The target is a DUF3108 domain-containing protein from Hydrogenivirga, and the binder is a nanobody.

Target sequence, numbered from its first residue: MKALVVLTLTALSLSPASDKFELKPYLFKSYERYIYDYREVFRGVRNTGRFEIVIRKKGKEYEVTIGGRYREWEGVVSERFTDASEVAGFVLMKSYFNHHWLIPLTRTLFSKALVKVLRAKNLDLSPGVKKLDEDTLRVVRKCKVGGLSGRMIEILKGKEVVFRLCLSPYTSLPTYVYKKSEEGNLYEIKLLEYSDLK

Starting nanobody, numbered straight along the chain: QVQLVESGGGLVQAGGTLKLSCAASGSISDFLVMAWYRQAPGKQRELVASIYINGGTRYADSVKGRFTISKDNAENTLYLRMNSLKPEDTAVYYCKALREERDVLVPYWGQGTQVTVSS

Computed backbone of the complex, before any changes:
């Protein structure tokens, strides 16, 4: 049986023997604060958003507070989790019912596309190009977003980039996500600020 | 388009175990969330357990430690293993799923299966 590794949140780590990045399950730090800028083109309409995510360790749990705005909606939610893998499902359910301002996070940070890319067999985070099928490439290169170094994973169909993901070994959440859906919609979230000091 | 059908309900003594199944008529590998809900007579439907596409799970406080949600993508089936059943667990149990279609979330529900726990 394959180990059920639930990687809602995935971080890079540095190898002790080299300056080599690898995917590892990531526990939240005792404190993390993220500020993200969001932009989209959805059914031809340009919209924006802004989000703050704060993670605080509370004993054996993590308190995750998400505040933000999107279109005419804004709000704050806070919840405690025993495991980081629980966060994506919580955000999805909240965005579906009453907290529509969370929709951008389900399209980017907690998207199905991100999970699919991170679960790909033989994912190699060394810079390079890999052909996934006849018209699809995966490109890995260096990135720096929000002042943080990392690896950018890009998926190209033909010559068009349909997905970008920047992962940093210094954060538990991605620093950048870009997605072009099959419907032609564009979604982008970018880390502006990060702190792990309260 | 996808149909969800629950099974595995029935009558069981308190302290007993049941395993519910929710069989899908198509692939479940791209559902963002699958979940079990329950509704006791005269009460509102409540969330019991959920599993996100990444495998992350959450449970209602009343079932935590006793119930386990899981899924099998190869068999297109969602499960709920219920241990240490109590009369309070008596309800109709429903399978629910959310899938992203044309960039929006679309819900699917099953018809329900009865679970009765006798004292």
């Amino acid at each position: 049986m394959k180990a059920l590794v639930v990687l809602t949140l995935t971080a890079l780590s540095l190898s002790p023997a080299s300056d080599k990045f690898e995917l590892k399950p990531y526990l939240f730090k005792s404190y993390e604060r993220y500020i993200y800028d969001y932009r989209e083109v959805f059914r031809g309409v340009r919209n924006t958003g802004r989000f703050e995510i704060v993670i605080r360790k509370k004993g054996k749990e993590y308190e995750v507070t998400i505040g933000g705005r999107y279109r005419e909606w804004e709000g704050v939610v806070s919840e405690r989790f025993t495991d980081a893998s629980e966060v994506a499902g919580f955000v999805l359910m909240k965005s579906y019912f009453n907290h529509h301002w969370l929709i951008p996070l389900t399209r980017t940070l907690f998207s199905k596309a991100l999970v699919k890319v991170l679960r790909a067999k033989n994912l190699d985070l060394s810079p390079g190009v890999k052909k996934l099928d006849e018209d699809t490439l995966r490109v890995v290169r260096k990135c720096k977003v929000g002042g943080l170094s990392g690896r950018m994973i890009e998926i190209l169909k033909g010559k068009e980039v349909v997905f970008r993901l920047c992962l940093s070994p210094y954060t538990s959440l991605p620093t950048y996500v870009y997605k072009k859906s099959e419907e032609g919609n564009l979604y982008e979230i970018k880390l502006l600020e990060y702190s792990d000091l309260k | 388009q996808v149909q969800l059908v629950e099974s595995g309900g029935g009558l069981v003594q308190a302290g007993g175990t049941l395993k519910l199944s929710c069989a899908a008529s198509g692939s479940i590998s791209d559902f963002l969330v699958m979940a079990w809900y329950r509704q006791a007579p005269g009460k509102q439907r409540e969330l019991v357990a959920s599993i996100y596409i990444n495998g992350g799970t959450r449970y209602a406080d009343s079932v935590k430690g006793r119930f386990t949600i899981s899924k099998d993508n190869a068999e297109n089936t969602l499960y709920l293993r219920m241990n240490s059943l109590k009369p309070e667990d008596t309800a109709v149990y429903y399978c629910k799923a959310l899938r992203e279609e044309r960039d929006v979330l679309v819900p699917y529900w099953g018809q329900g299966t009865q679970v009765t726990v006798s004292s």

Everything here, structures and outcomes alike, is computed by a structure prediction model and has not been tested at the bench.

Take the starting nanobody as the first template, the design each new one is compared with. How does Y52F+N54F, two swaps in CDR2, change binding to the target? It is predicted to weaken it, so the template stays as it was. In the template, the binder's Y52 lies against the target's A88, G89 and L92, and its side chain hydrogen-bonds to the backbone of F110. F52 keeps the first three neighbors but has no hydroxyl, and the hydrogen bond goes. N54 trades a hydrogen bond to the target's T8 for contact with V115. The lost polar contacts may contribute, but the pair doesn't show which swap matters.

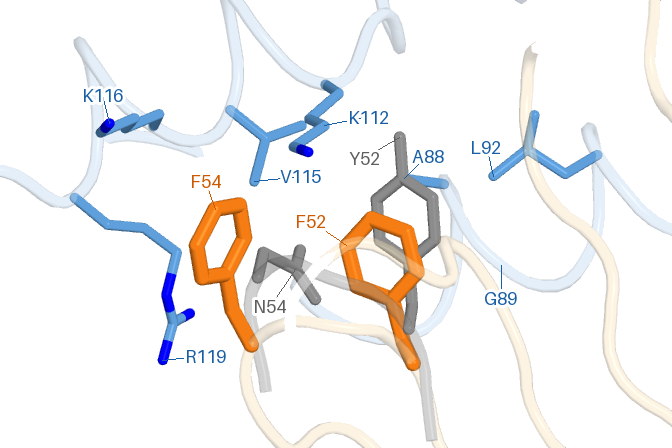
Close-up of Y52F and N54F, with the old side chains in gray, the new ones in orange and target residues including A88, G89, L92, V115 and R119 in blue. Throughout, dashed lines are the polar contacts of just the one model drawn; the discussion ignores those that don't recur across predictions.

Briefly: G55T+D103E, one swap in CDR2 and one in CDR3, and binding? Much worse, by prediction, and neither swap is kept. The binder's D103 hydrogen-bonds to the target's S181, N185 and Y187. E103 keeps all three bonds, but its acid now sits close to another acid, the target's E183, and the neighboring R102 loses its own contact with E183. Repulsion between the two acids is a plausible reason. G55 has only slight contact with the target's V6 and R119, and T55 has none that lasts, so its share in the drop is unclear.

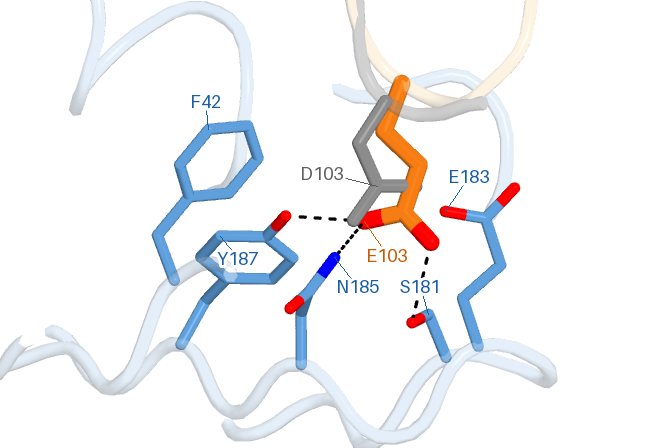
Close-up of D103E, with the target's F42, S181, E183, N185 and Y187.

Is the S29D+V104R design, with swaps in CDR1 and CDR3, likely to gain or lose affinity for the target? The model expects a gain, and both swaps carry forward into a new template. Neither new side chain makes an obviously good contact. D29 has no steady partner on the target, and R104 sits near the target's R43, a like charge. What does appear is a salt bridge from the binder's unchanged D30 to the target's K116. Perhaps a second acid beside D30 suits this lysine-bearing part of the target, though the pair leaves that unproven.

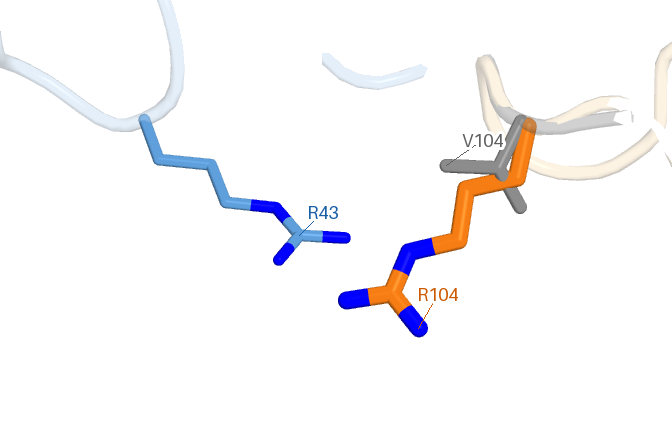
Close-up of V104R, with the target's R43.

What does Y52S+K96V, in CDR2 and CDR3, do to binding? Very little, according to the prediction, and the template stays as it was. That is surprising, because S52 gives up the hydrogen bond to F110's backbone and nearly all of Y52's packing, keeping only light contact with the target's S85 and G89. V96 is just as marginal as K96 was, now near M93 instead of Y96 and F97. Elsewhere the binder's framework residue Y37 picks up the target's M93 and F97, and D30 moves its salt bridge from K116 to K112. Those gains may offset the losses.

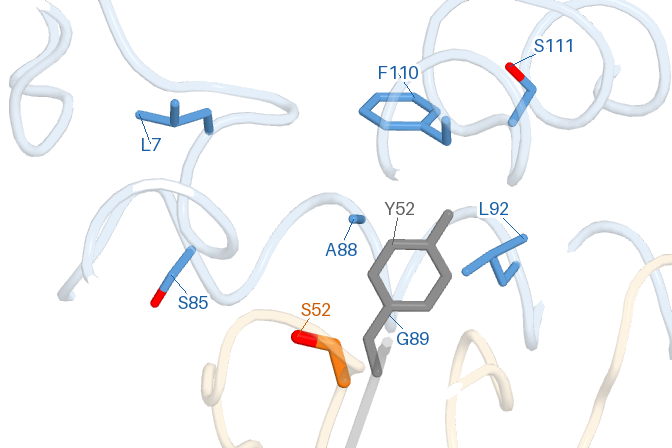
Close-up of Y52S, with target residues including S85, A88, G89, L92 and F110.

Briefly: R58S+P107E, and binding? Badly impaired, the model predicts, so both swaps are dropped. In the template, the binder's R58, in CDR2, forms salt bridges with the target's E79 and E86 and also lies against F81. Serine is short and uncharged and cannot replace that pairing, which is a likely reason for the drop. P107, in CDR3, only grazes the target's Y96, and the effect of putting an acid there can't be separated. The variant has no reliable predicted placement on the target, so its new contacts can't be read.

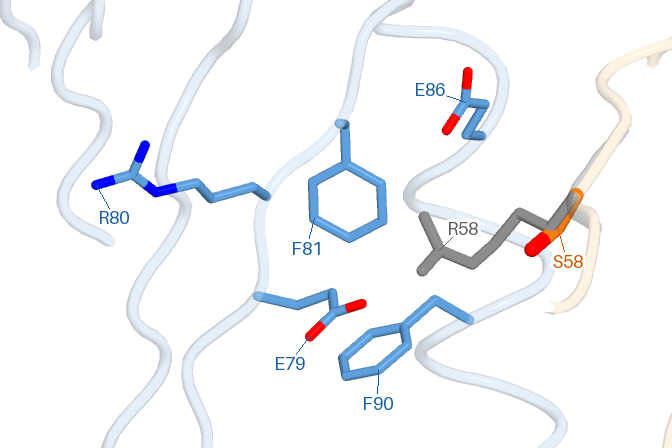
Close-up of R58S, laid onto the earlier design's pose, with the target's E79, R80, F81, E86 and F90.

Would a design with G55R+E100F be likely to gain or lose affinity? It is likely to lose a great deal, by prediction, and the template is unchanged. The binder's E100, in CDR3, sits lightly beside the target's K112 and K179, and phenylalanine takes away the negative charge that suits those two lysines. In CDR2, G55 lies by the target's R119, where an added arginine would bring a like charge. Either could be at fault. With no dependable pose for the variant, the contacts cannot say which.

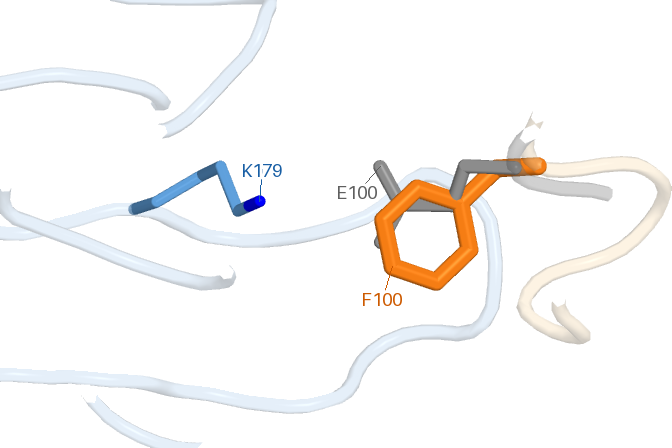
Close-up of E100F, laid onto the earlier design's pose, with the target's K179.

How does L105S, a single swap in CDR3, change binding to the target? It is predicted to erode it, and L105 stays in the template. The binder's leucine packs against the target's L92 and Y96, while S105 has only a light touch on each. A small polar side chain offers little to such a greasy patch, which probably explains the loss. N54, over in CDR2, also loses a hydrogen bond to the backbone of the target's S85. Because nothing else was swapped, the result belongs to this position alone.

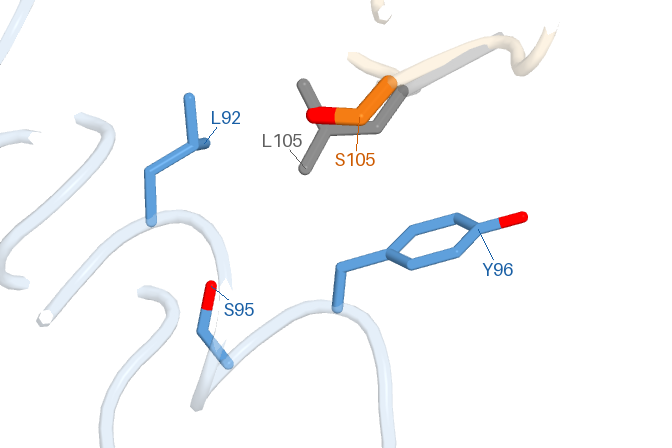
Close-up of L105S, with the target's L92, S95 and Y96.

Briefly: Y52F+N54I, and binding? Much weaker, in the model's estimate, and the template keeps both original residues. There Y52 packs on the target's A88, G89 and L92 and bonds to F110's backbone, while N54 touches V115 and hydrogen-bonds to the backbone of S85. Both replacements lack the polar groups behind those bonds. Still, the variant's position on the target is too uncertain to read, so the contacts do not explain why the drop is so large or which swap drives it.

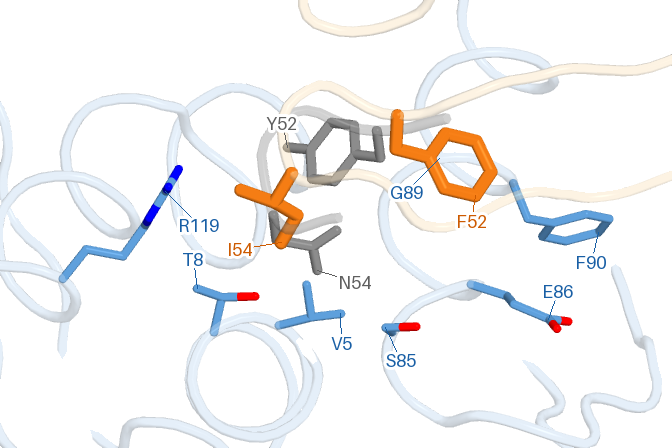
Close-up of Y52F and N54I, with target residues including V5, T8, S85, G89 and R119.

Is the Y52V+G55Q variant, with both swaps in CDR2, likely to gain or lose affinity for the target? A large loss is predicted, and the template stands. Valine has neither the ring nor the hydroxyl with which Y52 meets the target's A88, G89, L92 and F110. Yet Y52S, which lacks them too, held steady alongside K96V, so losing the tyrosine is not a sufficient explanation. Q55 puts a larger side chain where glycine lay lightly against R119, and it may share the blame. The model does not settle on a pose that could decide it.

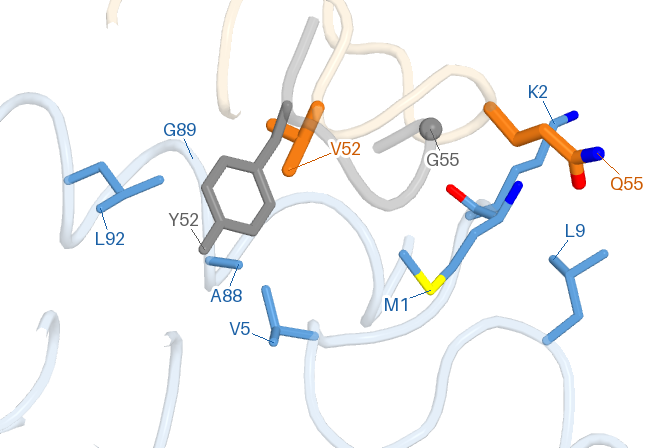
Close-up of Y52V and G55Q, with target residues including K2, V5, A88, G89 and L92.

What happens to binding with V33A+R102M, in CDR1 and CDR3? The prediction is that it weakens, so neither swap is adopted. The binder's V33 packs on the target's L92 and M93, whereas A33 only brushes L92. Less greasy surface here is a reasonable explanation. M102 still rests against the target's E183, as R102 did, but it has no positive charge to offer that acid, so it may contribute as well. A new backbone-to-backbone hydrogen bond between the binder's N54 and the target's V5 does not make up the difference.

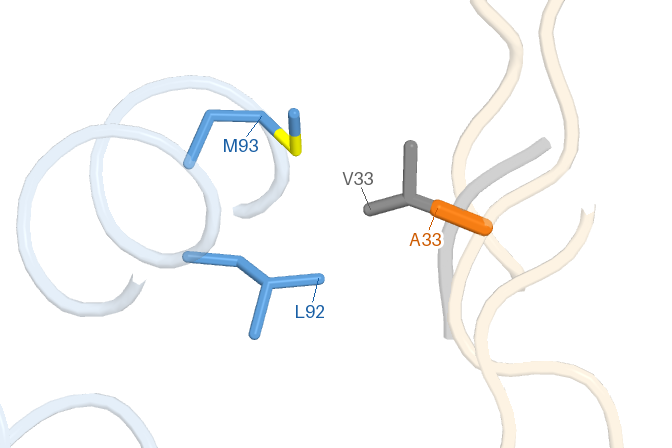
Close-up of V33A, with the target's L92 and M93.

Briefly: Y52R+G56D, both in CDR2, and binding? Far poorer, the model predicts, and the template does not change. R52 would place a charge where the tyrosine packs on the target's A88, G89 and L92, a mostly nonpolar spot that gives it no obvious partner. That may be part of the trouble. G56 has only slight contact with the target's S85, and the effect of an acid there is not isolated. The variant's placement is again unreliable, so no new contacts can be described.

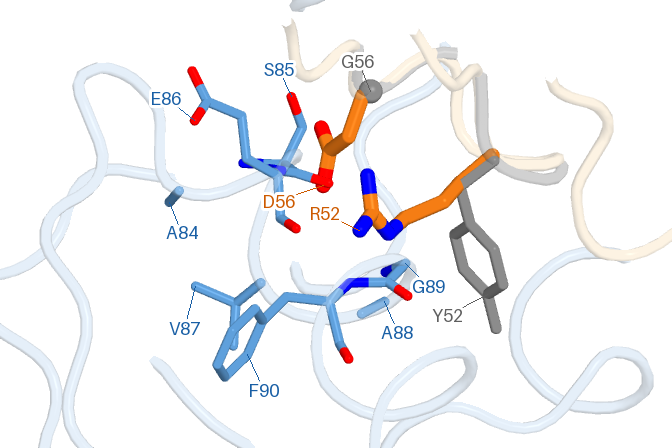
Close-up of Y52R and G56D, laid onto the earlier design's pose, with target residues including S85, E86, A88 and G89.

Is V33L+P107G, in CDR1 and CDR3, likely to gain or lose affinity? Gain it, by prediction, and both swaps join the template. L33 keeps the packing on the target's L92 and M93 and adds G89, so a somewhat larger greasy side chain seems to suit this patch. G107 touches Y96 as lightly as P107 did. Around them, the binder's Y37 now packs on the target's M93 and F97, and D30 shifts its salt bridge from K116 to K112. N54 loses its hydrogen bond to S85's backbone. The pair leaves the glycine's role open.

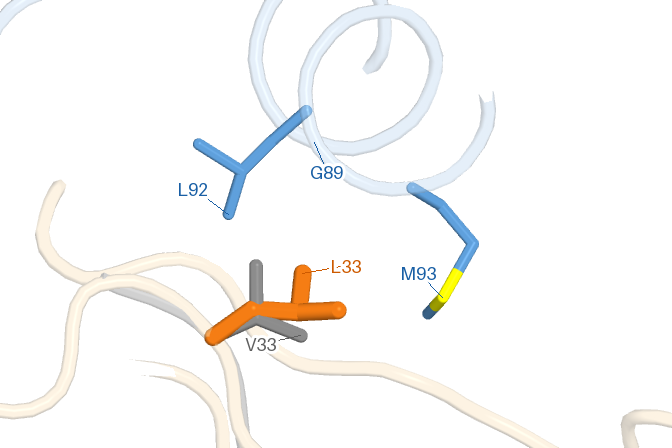
Close-up of V33L, with the target's G89, L92 and M93.

How does N54L, alone in CDR2, change binding to the target? It is predicted to strengthen it, and L54 enters the template. N54 had been in loose contact with many target residues, among them T8, S85, V115 and R119. L54 settles on V115 and R119, and its greasy side chain is a natural match for the valine. Meanwhile the binder's E100 gains a salt bridge with K179 and a hydrogen bond to K112's backbone. There are costs too: Y52 loses its contact with G89 and its bond to F110's backbone, and I53 loses K112.

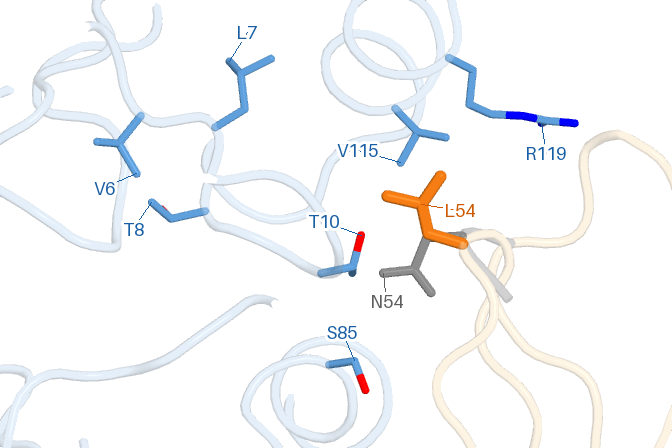
Close-up of N54L, with target residues including V6, T8, S85, V115 and R119.

Briefly: L54H, at that same position, and binding? Impaired, according to the model, so the leucine stays. H54 still packs on the target's V115 and R119, and even gains a hydrogen bond to R119. On contacts at this position alone, it looks no poorer. But histidine is more polar than leucine, which may suit V115 less well, and contacts slip elsewhere: L33 loses G89, I53 loses V115, and E100 loses its hydrogen bond to K112's backbone.

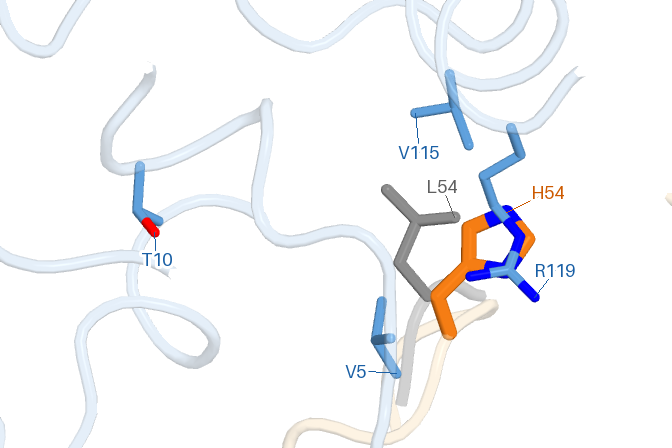
Close-up of L54H, with the target's V5, T10, V115 and R119.

Is a design with L32D+R102E, in CDR1 and CDR3, likely to gain or lose affinity for the target? It probably loses some, the model suggests, and the template is kept. D32 stays against the target's L92 and K112 and adds a salt bridge with K112, which looks favorable. E102, however, turns a positive charge into a negative one beside the target's E183, and its contact there thins out. Repulsion between those acids could outweigh the new salt bridge, but the two swaps were not tried apart.

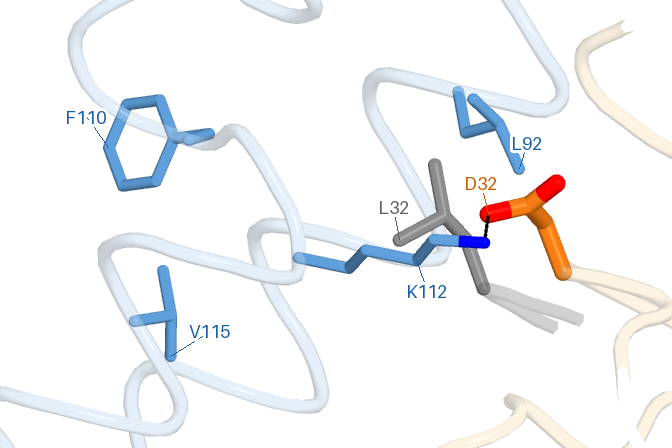
Close-up of L32D, with the target's L92, F110, K112 and V115.

What does R104L, a single swap in CDR3, do to binding? It leaves it about as it was, by prediction, and R104 remains in the template. Leucine removes the like charge facing the target's R43 and touches F42, R43 and R107 only lightly. Relief from one unfavorable neighbor, with little new packing, may simply amount to very little. The position appears tolerant.

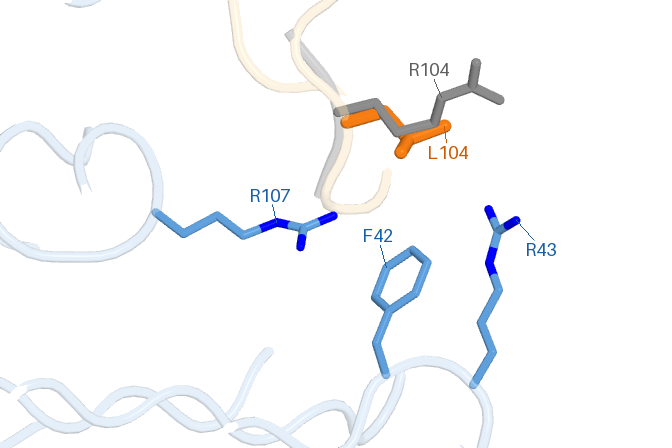
Close-up of R104L, with the target's F42, R43 and R107.

Briefly: R58G+E100D, in CDR2 and CDR3, and binding? Worse, the model predicts, and the template holds. G58 has no side chain to form R58's salt bridges with the target's E79 and E86 or to cover F81. D100 keeps the acid but is shorter than glutamate, and only light contact with K112 and K179 remains. Losing charge pairing at both ends of the interface is a likely reason, with the two shares unseparated.

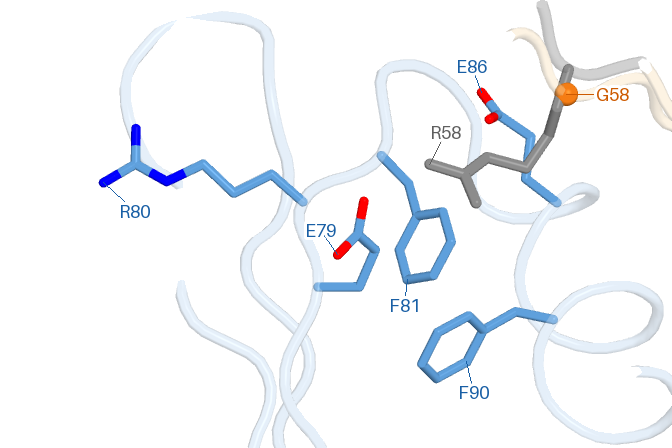
Close-up of R58G, with the target's E79, R80, F81, E86 and F90.

The best design overall is therefore the last template, which carries S29D, V104R, V33L, P107G and N54L. It is predicted to bind far better than the starting nanobody, through a confidently modelled interface.

Final nanobody: QVQLVESGGGLVQAGGTLKLSCAASGSIDDFLLMAWYRQAPGKQRELVASIYILGGTRYADSVKGRFTISKDNAENTLYLRMNSLKPEDTAVYYCKALREERDRLVGYWGQGTQVTVSS

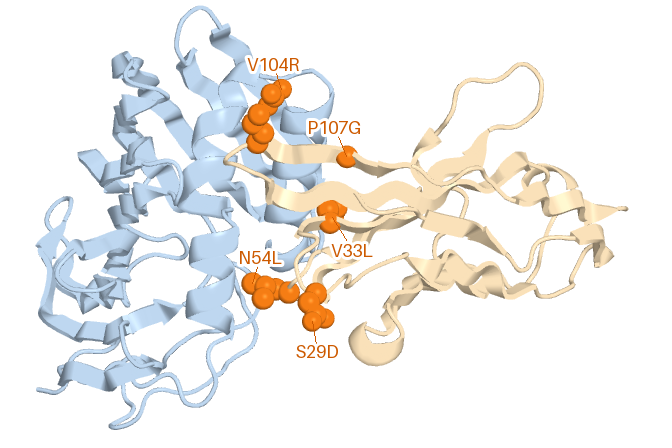
The whole final complex, with the target in pale blue, the binder in pale orange and the side chains that differ from the start as orange spheres.

What does this target want from a binder? The predictions favor a greasy center with charges matched around it. L33 and L105 serve the target's G89, L92, M93 and Y96, where the smaller A33 (tried with R102M) and the polar S105 both fare worse. Position 54 favors leucine against V115 and R119. Histidine is poorer there, and phenylalanine and isoleucine appear only in losing pairs with Y52F, so greasiness alone may not be enough.

Around that center, R58 should stay basic for E79 and E86, since both of its replacements sit in weaker designs. An acid is favored at 100 for K112 and K179, with glutamate looking better than aspartate, and D30 also pairs with K112. D103 suits S181, N185 and Y187, while the longer glutamate risks crowding E183. An acid at 102 carries a similar risk.

Some positions stay uncertain. Y52 is usually best left alone, although serine was tolerated beside K96V. Every swap at G55 or G56 came in a much weaker pair, so keeping those glycines is the cautious choice rather than a proven need. Position 104 matters little between arginine and leucine.